Substitutions in a minibinder against a Streptomyces STAS domain protein

The target was a STAS domain-containing protein from Streptomyces.

Target sequence: MPPSRFSVRHQDRGTRVAITVVGDIDLTTAPLVRGALARCLPARTVDVDLTGVGFCDVSALNVFVAAAEAIGRTGAVLRLHRPPDSLVRVVRITGCALHLSSPRPAGEGRGEALPSPLAG

Starting binder sequence: MSPEEPYEALRDYEIENFERLKERIRRRLRRAEDGEDDDLTEEDIEELRRLLERIDAAMPLLAEFFDHLIRRAREEERQ

Co-folded model of the target and the binder:
Amino acid sequence: MPPSRFSVRHQDRGTRVAITVVGDIDLTTAPLVRGALARCLPARTVDVDLTGVGFCDVSALNVFVAAAEAIGRTGAVLRLHRPPDSLVRVVRITGCALHLSSPRPAGEGRGEALPSPLAG
Amino acid sequence: MSPEEPYEALRDYEIENFERLKERIRRRLRRAEDGEDDDLTEEDIEELRRLLERIDAAMPLLAEFFDHLIRRAREEERQ
């Protein structure tokens, strides 16, 4: 089994910030994610790429919910892209107000899901 | 300012956020048990109960983790 590595990369794009997380989000790694999200305040839209995250525990939910509230108070939005299945399920059953996006190929379907950007 | 104060603030913030999250889950459970929630299966309801248990188990570990960071910050100040 290869050693697990955890990383959070922060890239400031002016009015937007891109954060890339790789590895599992648990009690010991969640503070790193929260620190990166705190640096995005004030008033910037934040896109978190979770493609590289295999597992999230309740610490991940705790961090993202709090960050979404804080960012939302500034008029910006937090978007979680390609979240792991475990996070999607937990968000659904808890009813937490998190914007989850699973990018799809252009031209997929005519329907619109919940109020959110179609592409993401 | 002491070097441990930011970690103490973070610990308290995380605990407060966990308490809020637990209350959200409890409200969701009460609605489901009262028949007012539209899409939760019994499996979802059981998973919500397990989630509360996981949060309860995590909170003392969170406190221990931050207490460790606080201790390390204190030791670095003494050097």

All structures and effects described here come from computational prediction, and real binding may differ.

The first step, D44->E + E47->G + L48->K, appeared in the model to leave the binder far worse at binding, with no reliable pose. All three original residues had rested against target I93, with L48 also reaching T94 and D44 pairing with R92. Putting lysine on this greasy patch while removing a neighboring side chain may have disrupted the packing.

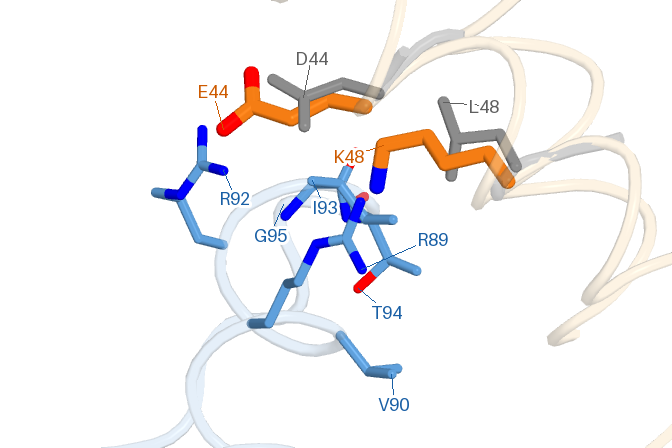
L48->K and D44->E overlaid on the parent pose near target R92, I93 and T94, with old side chains gray, new ones orange and target residues blue. These views use one predicted model apiece and draw its polar contacts as dashes; the text follows the consensus of the predictions, so the two can differ.

Next to the parent sequence, still the starting design, E14->Q + E43->R + L48->M was predicted to bind equally well. Q14 gave up a salt bridge to target R34, R43 sat near the like-charged target R89, and M48 kept target I93 but not T94. A new salt bridge from binder E47 to target R89 may have compensated.

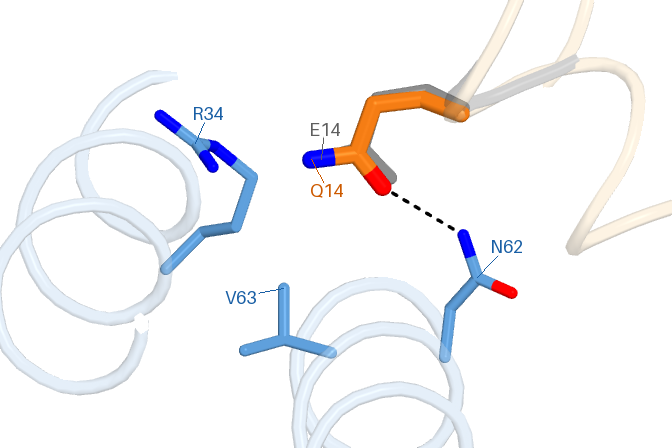
E14->Q near target R34, N62 and V63, with the old binder overlaid on the new pose.

With R24->Y + L48->F, the modelled hold on the target was much looser, and no dependable pose emerged. Binder R24 had lain against target C96, and L48 against target I93 and T94. Rigid rings may have fitted poorly where more adaptable side chains had been.

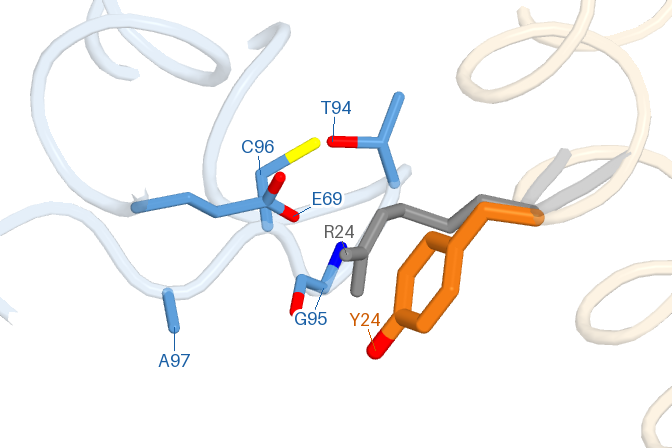
R24->Y overlaid on the parent pose near target E69 and C96.

The predicted effect of L21->N + R28->H was far weaker binding, with the binder's placement uncertain. Binder L21 had packed against target L61 and N62, while R28 hydrogen-bonded to the backbone of target I93. Asparagine offers little nonpolar surface, and histidine lacks arginine's reach, so both contacts may have suffered.

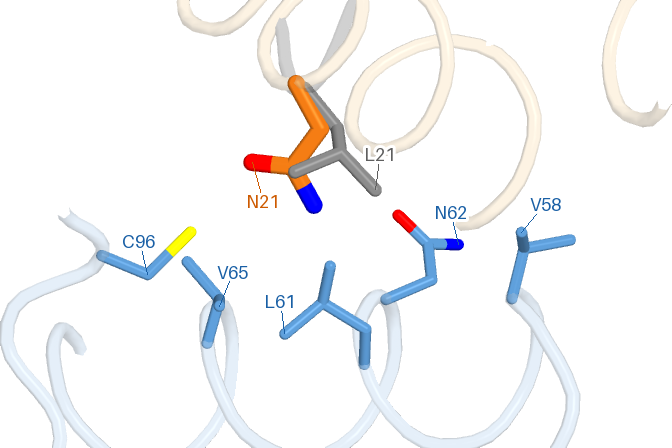
L21->N overlaid on the parent pose near target L61, N62 and V65.

Predicted binding after R28->S + L62->I was reduced. Binder I62 still met target L27, but the short S28 only grazed target I93 and T94. Losing arginine's hydrogen bond to the target backbone seemed the likelier cause, despite a new salt bridge between binder D44 and target R89.

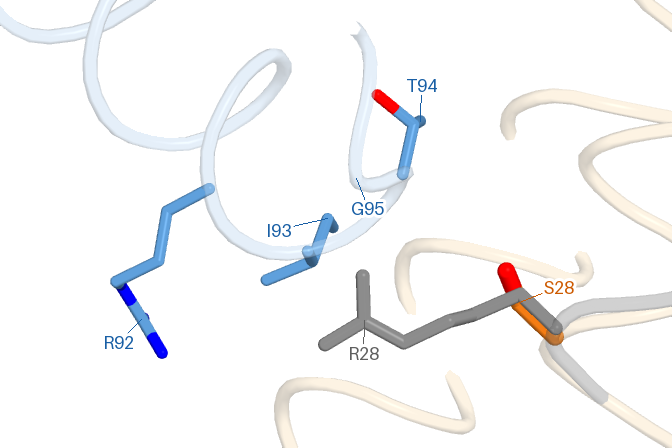
R28->S near target I93 and T94.

L21->K + A58->G was computed to be strongly unfavorable and gave no trustworthy pose. Lysine brought a charge to the site where leucine had covered target L61 and N62. Binder A58 had only brushed target V58, though glycine could also have destabilized the second helix.

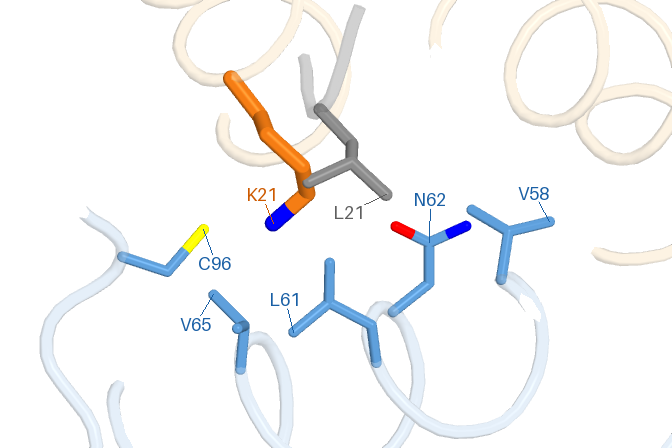
L21->K near target L61, N62 and V65.

In the model, L51->R + I55->L left the binder much worse at binding, without a credible pose. Both original residues had packed against target V58. Leucine preserved the hydrophobic character of position 55, so the arginine, costly to bury beside a valine, was the more plausible culprit.

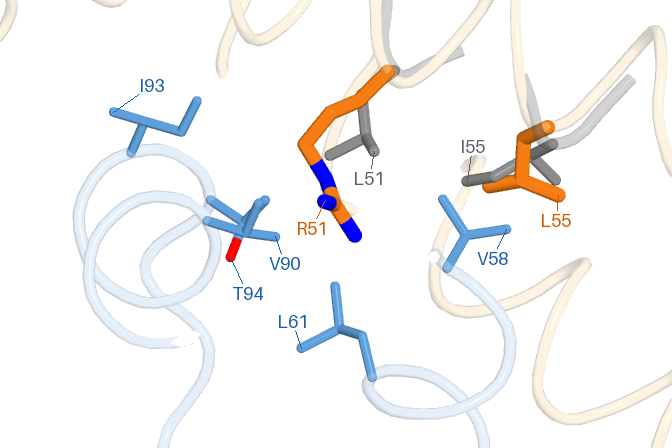
L51->R and I55->L overlaid on the parent pose near target V58, L61 and V90.

The L10->Y + L62->A variant was expected to bind about as well as the parent sequence. Y10 took over leucine's contact with target R34, while A62 largely withdrew from target L27. Binder E14 lost its salt bridge to target R34, perhaps balanced by new contacts from binder N17, E47 and R54 to target A66, R89 and P115, respectively.

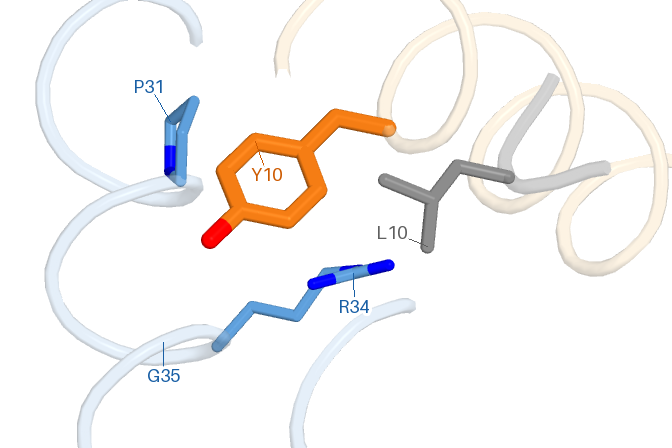
L10->Y near target P31 and R34.

After L48->V + R54->N, the predicted grip was neither firmer nor looser. V48 retained target I93 but not T94. Where arginine had skimmed target V58, N54 hydrogen-bonded to the backbone of target L114 and met P115 and S116. Binder R28 lost its hydrogen bond but packed against target T94, so gains and losses may have cancelled.

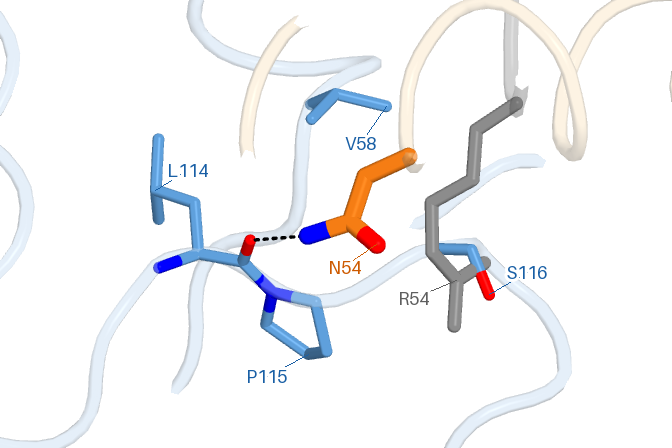
R54->N near target V58, L114, P115 and S116.

The expected effect of N17->V + R24->L + L48->R was much weaker binding, and the pose was unresolved. Binder N17 had lightly touched target N62 and A66, and R24 had contacted target C96. Like the earlier lysine, R48 brought a charge toward target I93 and T94, suggesting that this site needed a nonpolar partner, although neither substitution was tested alone.

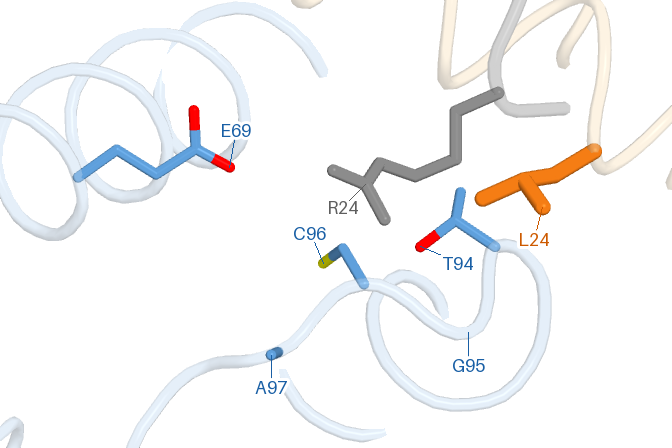
R24->L overlaid on the parent pose near target E69 and C96.

Computed binding after L10->G + D44->E + F66->Y was improved, and this variant became the parent sequence. G10 nearly let go of target R34, while E44 preserved the salt bridge to target R92 and the contact with I93. Y66 settled against target P31, whereas phenylalanine had only grazed R34, and binder N17 gained target A66. The added packing may have helped, but no single substitution could be credited.

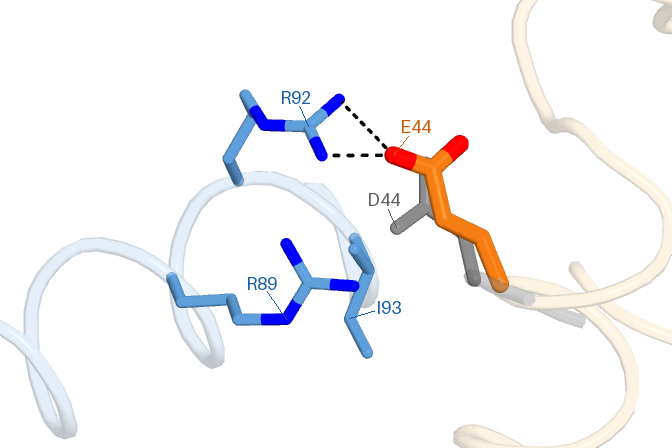
D44->E near target R89, R92 and I93.

Y13->R + L48->F was predicted to be highly unfavorable relative to the new parent sequence. Binder Y13 had packed against target R34, and R13 placed a second positive charge there. F48 still met target I93 and T94, but binder N17, L21 and I25 lost contacts with target A66, N62 and T94, respectively. Charge repulsion, a bulky ring displacing the first helix, or both could have been responsible.

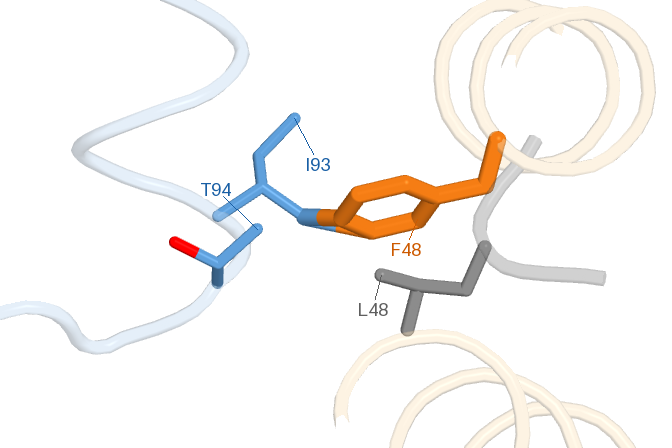
L48->F beside target I93 and T94.

E14->Y + R24->E appeared in the model to make the binder worse at binding. Y14 packed against target R34, N62 and V63 and hydrogen-bonded to the backbone of A30, but gave up the salt bridge to R34. In this parent sequence, R24 had paired with target E69, whereas E24 found no stable partner. Binder Y66 also left target P31. The new contacts apparently did not repay these losses.

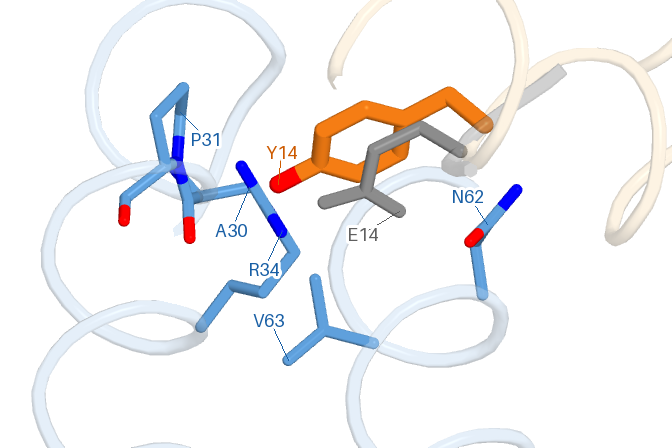
E14->Y near target A30, R34, N62 and V63.

Compared with the parent sequence, F18->Y + L62->F was predicted to bind less well. Binder F62 maintained the contact with target L27. Y18 stayed against target N62 but lost V58, and binder E14 lost its backbone hydrogen bond with target N62. The added hydroxyl may have suited the nonpolar surroundings poorly.

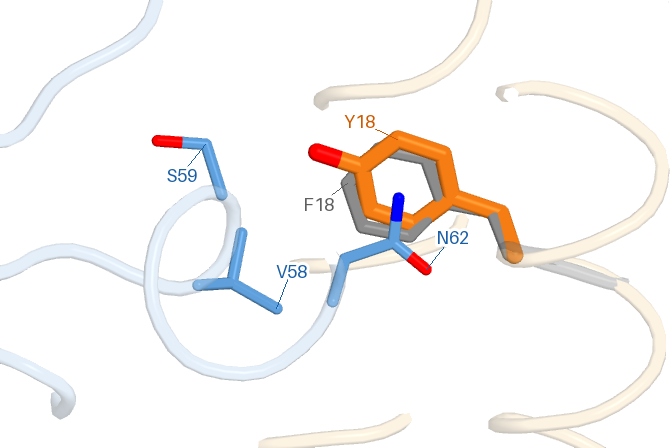
F18->Y near target V58, S59 and N62.

With E14->T + N17->D + R26->Q, the modelled hold was about as firm as that of the parent sequence, which was retained. T14 kept the backbone hydrogen bond with target N62 but lost R34. D17 still met target A66, and position 26 made no lasting contact either way. New packing of binder F18 against target S59, and of L51 against target V58, may have offset the missing salt bridge.

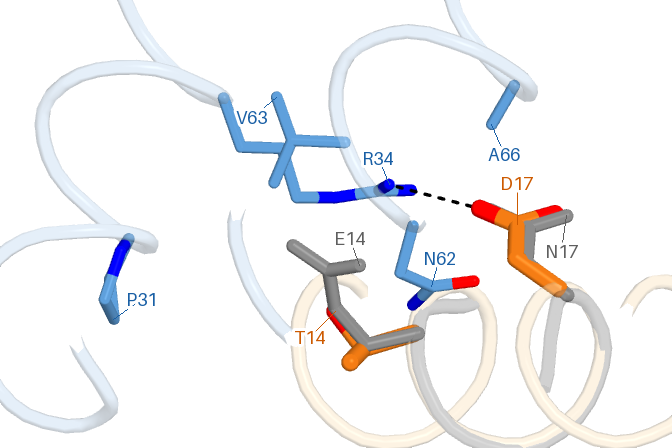
E14->T and N17->D near target R34, N62 and A66.

The predicted effect of R54->A + L62->T was stronger binding, and both substitutions were kept. A54 packed against target V58, which arginine had only skimmed, while T62 eased away from target L27. Binder F65 gained target L27 and binder L51 gained target V90, although R24 lost its salt bridge to target E69. Smaller side chains may have let the second helix sit closer.

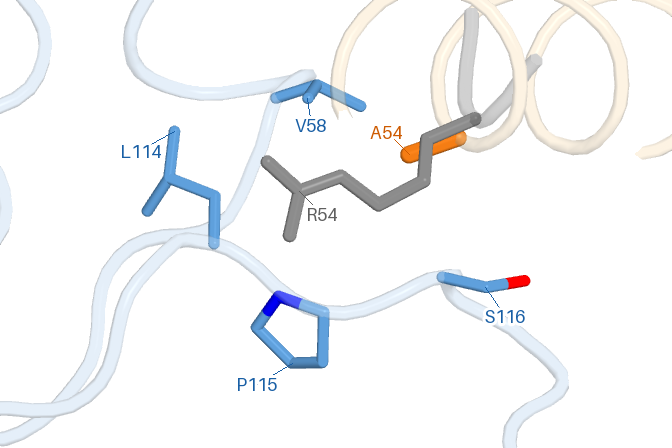
R54->A near target V58 and P115.

The best design overall carried L10->G + D44->E + R54->A + L62->T + F66->Y. It was predicted to bind better than the starting design, with a confidently modelled interface.

Final binder sequence: MSPEEPYEAGRDYEIENFERLKERIRRRLRRAEDGEDDDLTEEEIEELRRLLEAIDAAMPLTAEFYDHLIRRAREEERQ

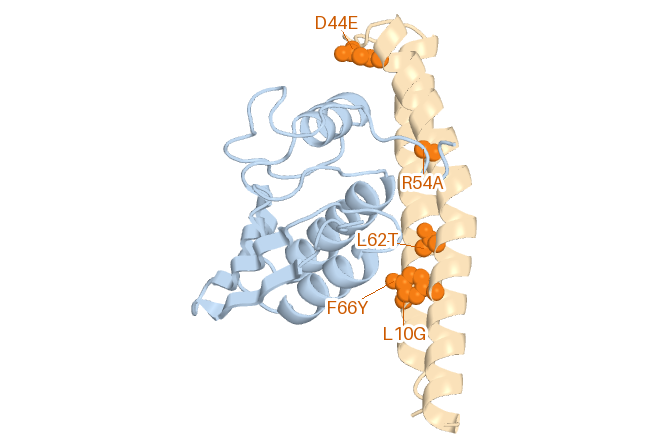
The final complex, with the target pale blue, the binder pale orange and side chains that differ from the start as orange spheres.

Taken together, the predictions favored a hydrophobic center: binder F18, L21, I25, L48, L51 and I55 covering target V58, L61, V90, I93 and T94, with the first helix also packing and hydrogen-bonding at target N62. Position 48 accepted leucine, methionine or valine. At the edge, binder F65 and Y66 covered target L27, T28 and P31, while small residues sufficed at binder positions 10, 54 and 62.

Around that center, the favored design placed acidic E14, E44 and E47 opposite target R34, R92 and R89, and basic R20 opposite target E69. Binder R24 lay against target C96, and R28 reached the backbone of target I93. The salt bridge from position 14 appeared dispensable when other contacts formed.

The predictions argued against positive charge at binder positions 13, 21, 48 and 51, asparagine at 21, phenylalanine at 48, tyrosine at 18, and replacing the arginines at 24 or 28. Since every step combined substitutions, each of these preferences remained an inference.